# Substitutions in a minibinder against the YtzH-like protein

A leucine on a helix of the YtzH-like protein formed a hydrophobic spot in a site otherwise rich in polar and acidic side chains. A 64-residue minibinder faced this site with its first two helices.

Target sequence: MPISNQHKIGLLCDILKNQADEHYMTDDEASQITRLLQSLSNDPSVDQSIKQIIGEISEQHQLNHEPFLQENVEQWLTGMNQITFDSNTGHSPGNNYK

Starting binder: SPDFVDLYAALAEESDPRPRNYFRRRMGKFSKERVEMVLEALRNNPNARREYIEIAERALAALS

The predicted pose of the binder on its target:
Amino acid sequence: MPISNQHKIGLLCDILKNQADEHYMTDDEASQITRLLQSLSNDPSVDQSIKQIIGEISEQHQLNHEPFLQENVEQWLTGMNQITFDSNTGHSPGNNYK
Amino acid sequence: SPDFVDLYAALAEESDPRPRNYFRRRMGKFSKERVEMVLEALRNNPNARREYIEIAERALAALS
């Protein structure tokens, strides 16, 4: 069963944070980031604000595949977490839809 | 359950083997408590692949 877009975003954020904290990106991590970026970019159900952040990450990733700068990662993670949280407004105790 | 538990449980259902190496590295860096939480979630998930349960079990054994 394929993982959801929510879990793909979560995995992307997890990899970005860990490689920034370690100052090291494995070849497997770089390939996985590429696949996640492509999958999320190509999926019409993904929020456009998330796709904008994905585009920024893709632009930096294509330059040299070196570990991302901590400050860039923090900005991207903050943005994606905020957008994801806002998109999941139905998580309130009352099951409110918007 | 904590967000990392949901994420790592979802990886364990994945038929694509590519996330398996990442999962293994993360289990090796988690605290005993985090590995226990993931392992419990995998054991209660009928869709979790056996190889991920084994990875988590080995990581827990190394922390014992």

All structures and binding outcomes were computed, and none was checked by experiment. Each mutant was compared with the parent, meaning the best design at that point, and a substitution was carried forward only where stated.

## 1. A10S

Predicted affinity after A10S stood far below that of the parent. Ala10, in binder helix 1, had rested against target His7, whereas the serine mutant could not be placed reliably. A hydroxyl may be costly to bury at this small contact.

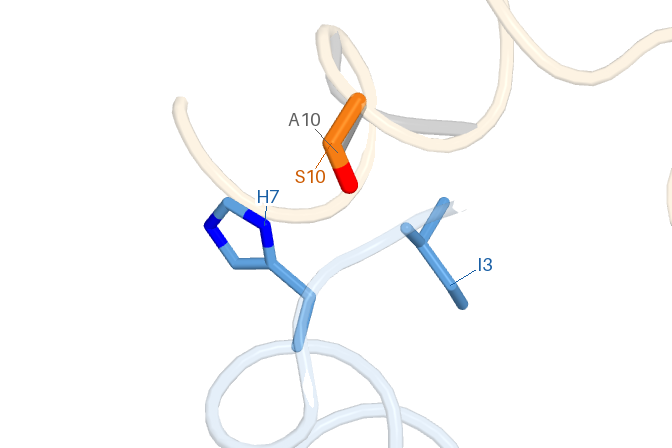
A10S overlaid on the parent's pose near target Ile3 and His7, with the old side chain gray, the new one orange and target residues blue. In every panel, a dashed line is a polar contact in that particular model; some don't hold up in repeat predictions, and the text doesn't count them.

## 2. P19Y

The P19Y mutant was predicted to engage the target much more strongly than the parent did. Pro19, in binder helix 2, had only grazed target Gln32, but tyrosine reached target Ile3 and Leu11. Its ring probably covered hydrophobic surface that proline had left unused. P19Y was carried forward.

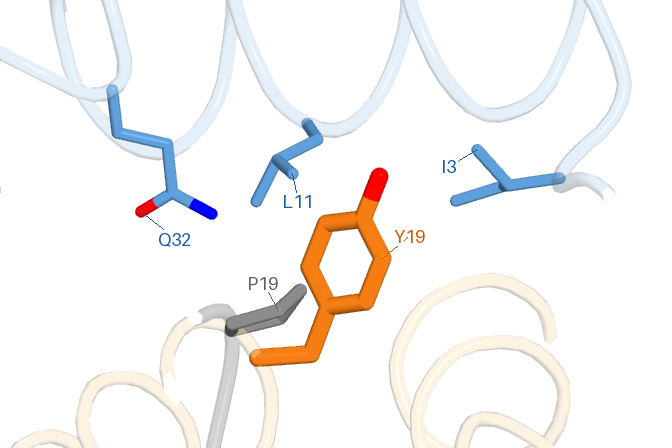
P19Y with target Ile3, Leu11 and Gln32.

## 3. L11Y

Assessed in the model, L11Y greatly underperformed the parent. The binder's Leu11, in helix 1, had packed against the target's Leu11, and tyrosine left no dependable binding arrangement. The larger, hydroxyl-tipped ring presumably fitted this aliphatic contact poorly.

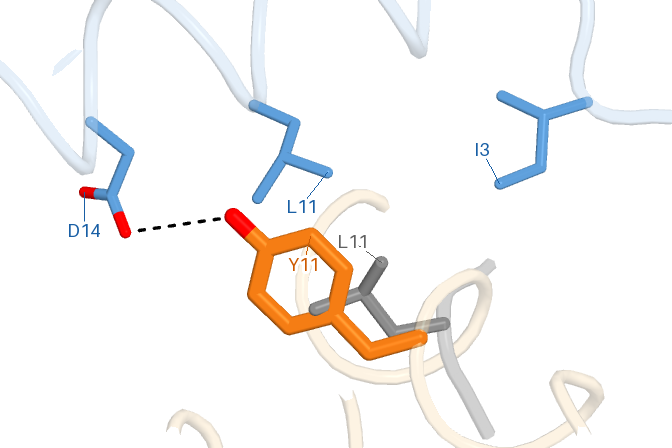
L11Y with target Ile3, Leu11 and Asp14.

## 4. K29Y

With K29Y present, the binder's predicted hold loosened sharply. Lys29, in binder helix 2, had made only marginal contact with target Glu22 in this parent, and tyrosine lay against the same residue. Losing a positive charge near the glutamate may have mattered, but the contacts did not explain so large a drop.

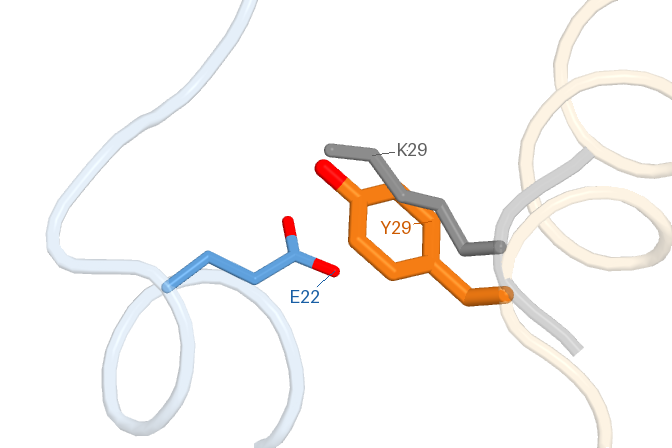
K29Y with target Glu22.

## 5. Y22I

Per the model, binding after Y22I moved steeply downward from the parent. Tyr22, in binder helix 2, had packed against target Leu11, Asp14, Ile15 and Glu29 while hydrogen bonding to Asp14 and Asn18. Isoleucine touched target Leu11, Ile15 and Gln32 but made neither bond, and binder Lys29 replaced Arg26 in a salt bridge to target Glu22. Hydrophobic contact alone appeared insufficient here.

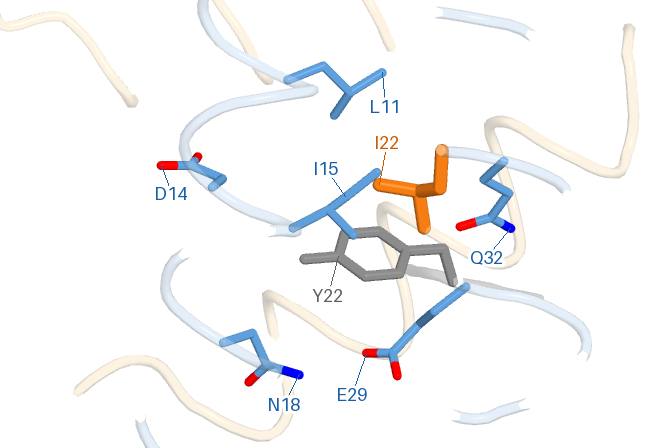
Y22I with target Leu11, Asp14, Ile15, Asn18, Glu29 and Gln32.

## 6. R25W

Computed affinity after R25W fell far below the parent's. Arg25, in binder helix 2, had formed salt bridges with target Glu22 and Glu29 and lain along Tyr24 and Thr26. The tryptophan mutant gave no trustworthy complex, consistent with an acidic patch that suits a flexible cation better than a bulky neutral ring.

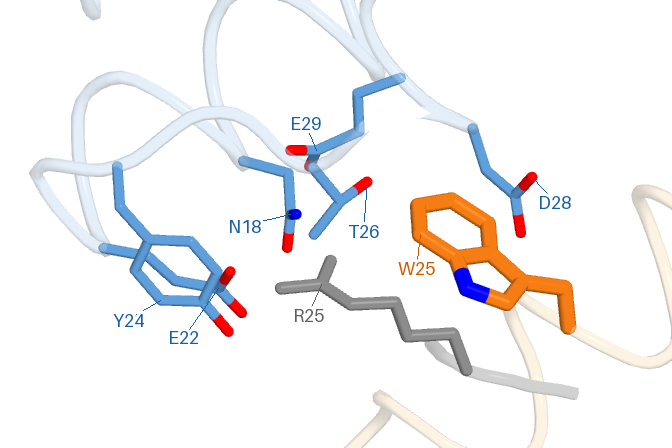
R25W with target Glu22, Tyr24, Thr26 and Glu29.

## 7. P2L

The P2L mutant engaged the target far less strongly than the parent in the prediction. Neither residue at this binder loop position touched the target consistently, yet the binder shifted and its Arg25 lost packing against target Glu29. The effect was probably indirect, perhaps through the conformation preceding helix 1.

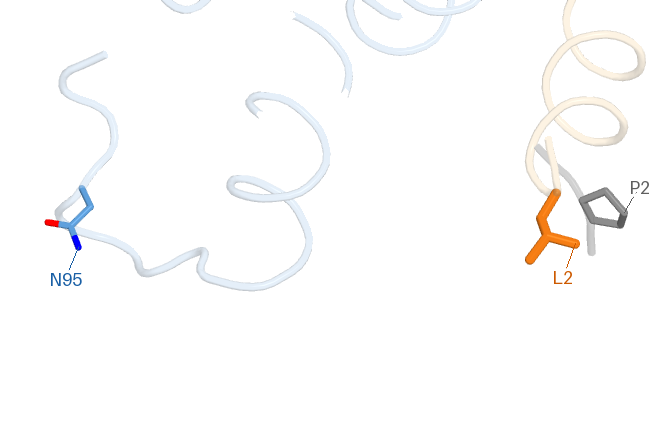
P2L with target Asn95.

## 8. Y22W

On computational assessment, Y22W fell far short of the parent. Tryptophan kept the tyrosine's packing partners and added target Asn18, but lost the hydrogen bonds to Asp14 and Asn18. Among other rearrangements, binder Leu7 left target Gly10 and Asp14 and met His7. Together with Y22I, this suggested that the tyrosine hydroxyl mattered more than added bulk.

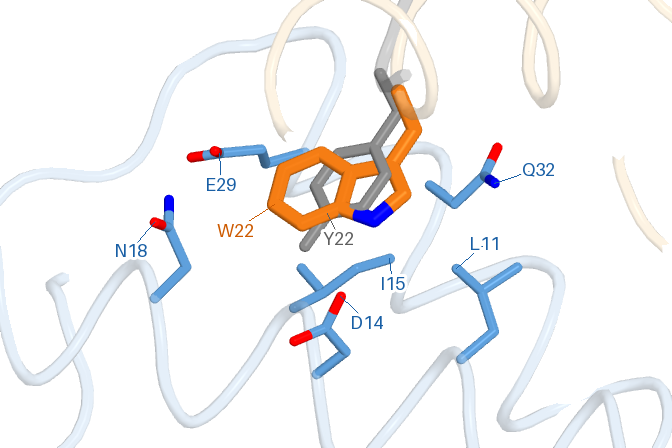
Y22W with target Leu11, Asp14, Ile15, Asn18 and Glu29.

## 9. L7I

Once L7I was present, the modelled hold on the target weakened greatly. Leu7, in binder helix 1, had covered target Gly10, Leu11 and Asp14. Isoleucine kept the first two but exchanged Asp14 for Tyr97. Because the two side chains are isomers, the likely cause was shape, or the poorer fit of a β-branched residue in a helix.

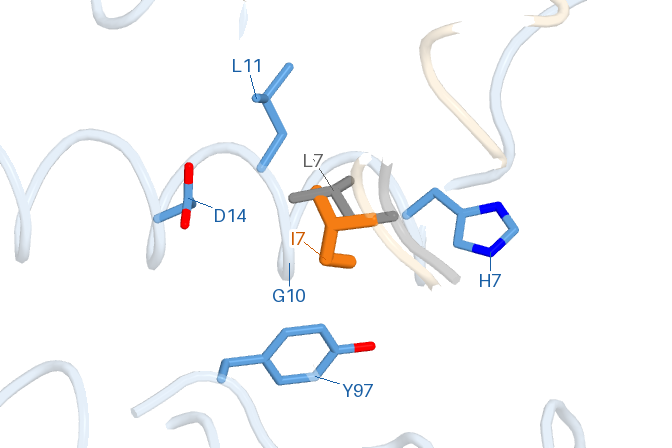
L7I with target Gly10, Leu11, Asp14 and Tyr97.

## 10. F4R

According to the model, binding dropped far below the parent's after F4R. Phe4, in binder helix 1, had no persistent target contact. Arginine gained a salt bridge to target Asp14 and a hydrogen bond to the Gly10 backbone, while binder Arg25 lost packing against target Glu29. The new bonds did not account for the result; phenylalanine may have supported the binder's own fold.

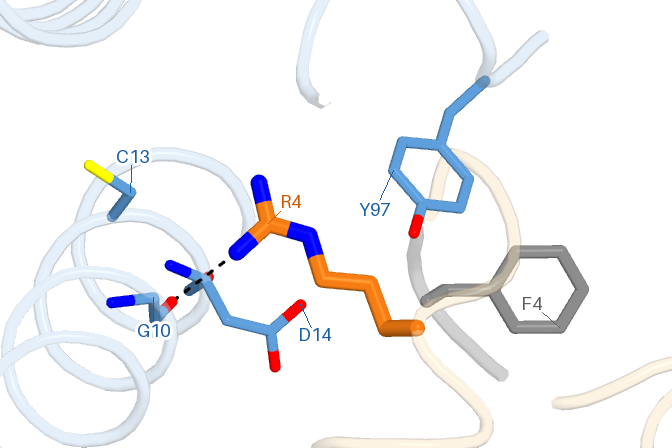
F4R with target Gly10, Cys13, Asp14 and Tyr97.

## 11. L7A

Expected affinity after L7A stood far beneath that of the parent. Binder Leu7 had spanned target Gly10, Leu11 and Asp14, and the alanine mutant could not be docked with confidence. A methyl group was probably too short to fill the space over the glycine.

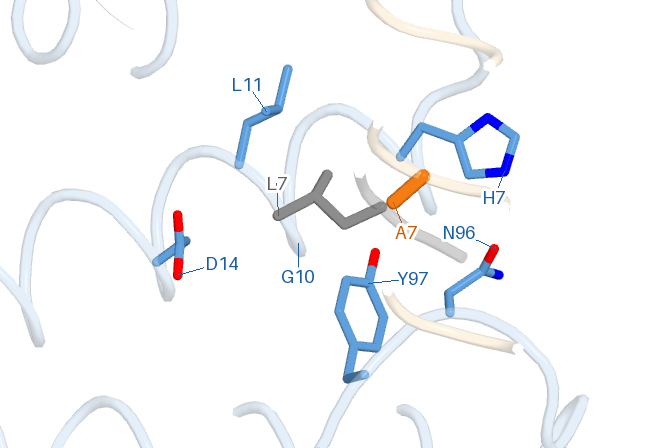
L7A with target His7, Gly10, Leu11 and Asp14.

## 12. Y22K

The Y22K mutant was computed to bind far more weakly than the parent. No reliable arrangement replaced the tyrosine's packing and hydrogen bonds. Although target Asp14 and Glu29 offered opposite charges, lysine apparently could not stand in for a ring lying across Leu11 and Ile15.

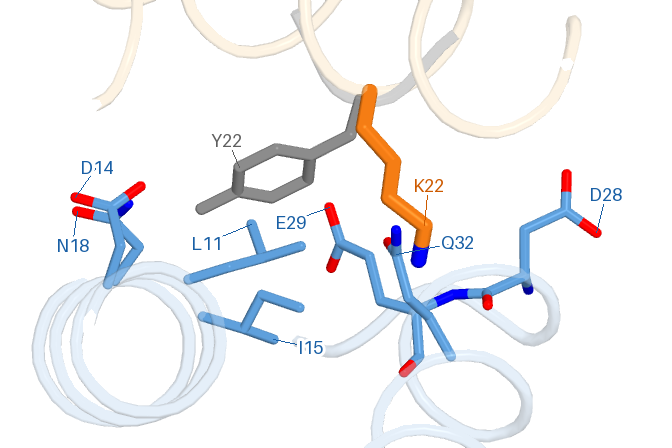
Y22K overlaid on the parent's pose, with target Leu11, Asp14, Ile15, Asn18 and Glu29.

## 13. R18L

Evaluated in the model, R18L outperformed the parent. Arg18, in binder helix 2, had pressed against the like-charged target Arg35. Leucine packed against target Asp28, Ser31, Gln32 and Arg35, and its backbone hydrogen bonded to Gln32. Binder Asp6 also gained a hydrogen bond to target His7, and binder Glu14 one to the backbone of target Met1. Relieved repulsion and broader packing probably both contributed. R18L joined P19Y in the parent.

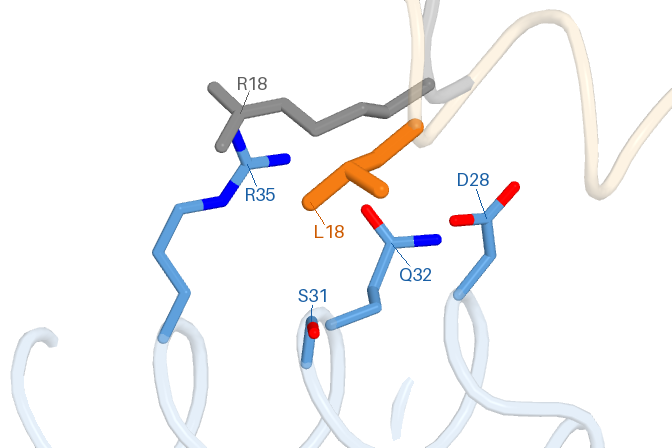
R18L with target Asp28, Ser31, Gln32 and Arg35.

## 14. R26K

With R26K in place, the predicted hold loosened. Arg26, in binder helix 2, had hydrogen bonded to target Asn18 and paired with Glu22. Lysine kept Asn18 but paired with target Asp14, with which binder Tyr8 and Tyr22 each lost a contact. The shorter cation may have disturbed the network around that aspartate.

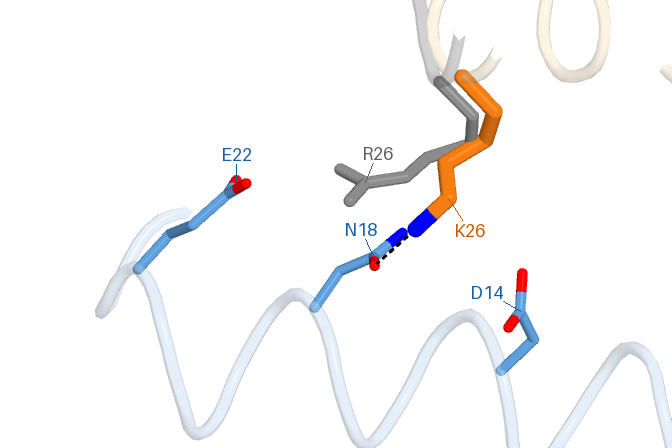
R26K with target Asp14, Asn18 and Glu22.

## 15. L18H

Per the model, binding after L18H moved neither clearly up nor down. Histidine retained the leucine's packing against target Arg35, gave up that against Asp28, Ser31 and Gln32, and hydrogen bonded to Asp28, while binder Asn21 lost its own bond to that residue. The polar contact may have offset the reduced packing. The parent kept Leu18.

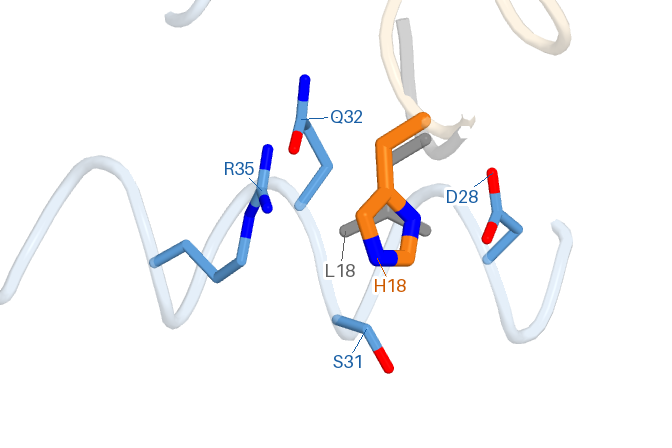
L18H with target Asp28, Ser31, Gln32 and Arg35.

## 16. A10L

Modelled affinity after A10L lay far below the parent's. Leucine touched target His7 as alanine had, but binder Asp6 lost its hydrogen bond to that histidine, and binder Glu14 lost its contacts with target Met1. Taken with A10S, this suggested a position that needed to be both small and nonpolar.

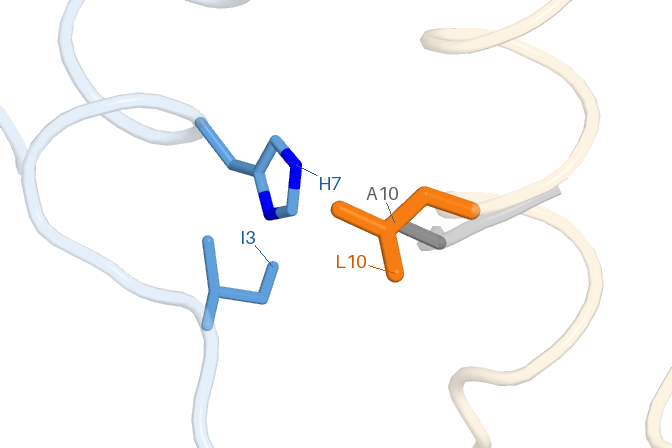
A10L with target Ile3 and His7.

## 17. L18M

The L18M mutant was predicted to engage the target much less strongly than the parent. Methionine kept packing against target Gln32 and Arg35 but lost Asp28, Ser31 and the backbone hydrogen bond. Binder Glu14 moved its hydrogen bond from target Met1 to Ile3, and binder Arg25 left target Tyr24. Leucine and histidine had both reached target Asp28, which may explain their advantage over methionine and arginine.

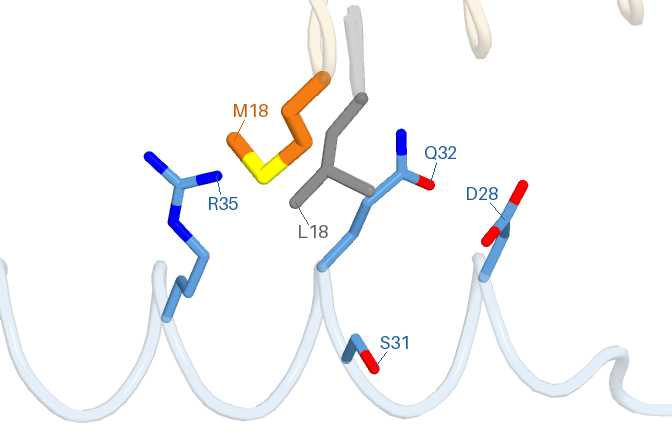
L18M with target Asp28, Ser31, Gln32 and Arg35.

## 18. K29Y

Reassessed in the parent carrying Leu18, K29Y performed about like that parent in the prediction. Tyrosine again turned a glancing contact with target Glu22 into packing, and binder Glu14 lost its hydrogen bond to target Met1. The contacts did not reveal why the earlier penalty disappeared. Lys29 was retained in the binder.

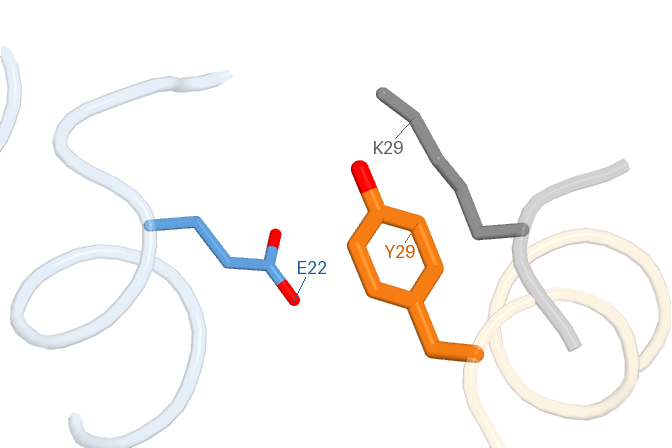
K29Y with target Glu22.

## 19. L7K

When L7K was present, the binder's expected hold slackened greatly. Binder Leu7 had contacted target His7, Gly10, Leu11 and Asp14, whereas the lysine mutant had no credible placement. Burying a charge beside the target's leucine probably cost more than pairing with its aspartate could return.

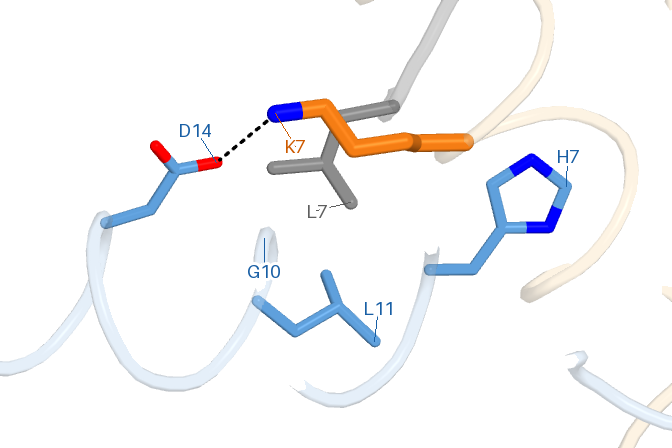
L7K with target His7, Gly10, Leu11 and Asp14.

## Final design and target preferences

The best design was R18L/P19Y, which had a confidently modelled interface and was predicted to bind far better than the starting binder.

Final binder: SPDFVDLYAALAEESDPLYRNYFRRRMGKFSKERVEMVLEALRNNPNARREYIEIAERALAALS

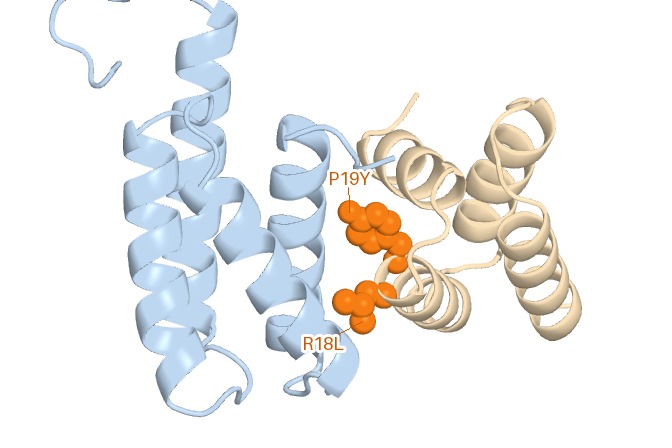
The final complex, with the target pale blue, the binder pale orange and the R18L/P19Y side chains as orange spheres.

The predictions favored closely fitted hydrophobic cover over target Leu11 and its neighbors, supplied by binder Leu7, Leu11, Tyr19 and Tyr22, with the small Ala10 against target His7. Binder position 22 did best with tyrosine, which combined packing with hydrogen bonds to target Asp14 and Asn18. Around this center, they favored arginines at binder positions 25 and 26, facing target Asn18, Glu22 and Glu29, and leucine or histidine at binder position 18, between target Asp28 and Arg35.

They disfavored arginine or methionine at binder position 18, a shorter, β-branched or charged residue at 7, added polarity or bulk at 10, and large aromatic rings at 11 and 25. Tyrosine at 29 offered no gain. They also favored keeping binder Pro2 and Phe4, although neither made lasting contact with the target.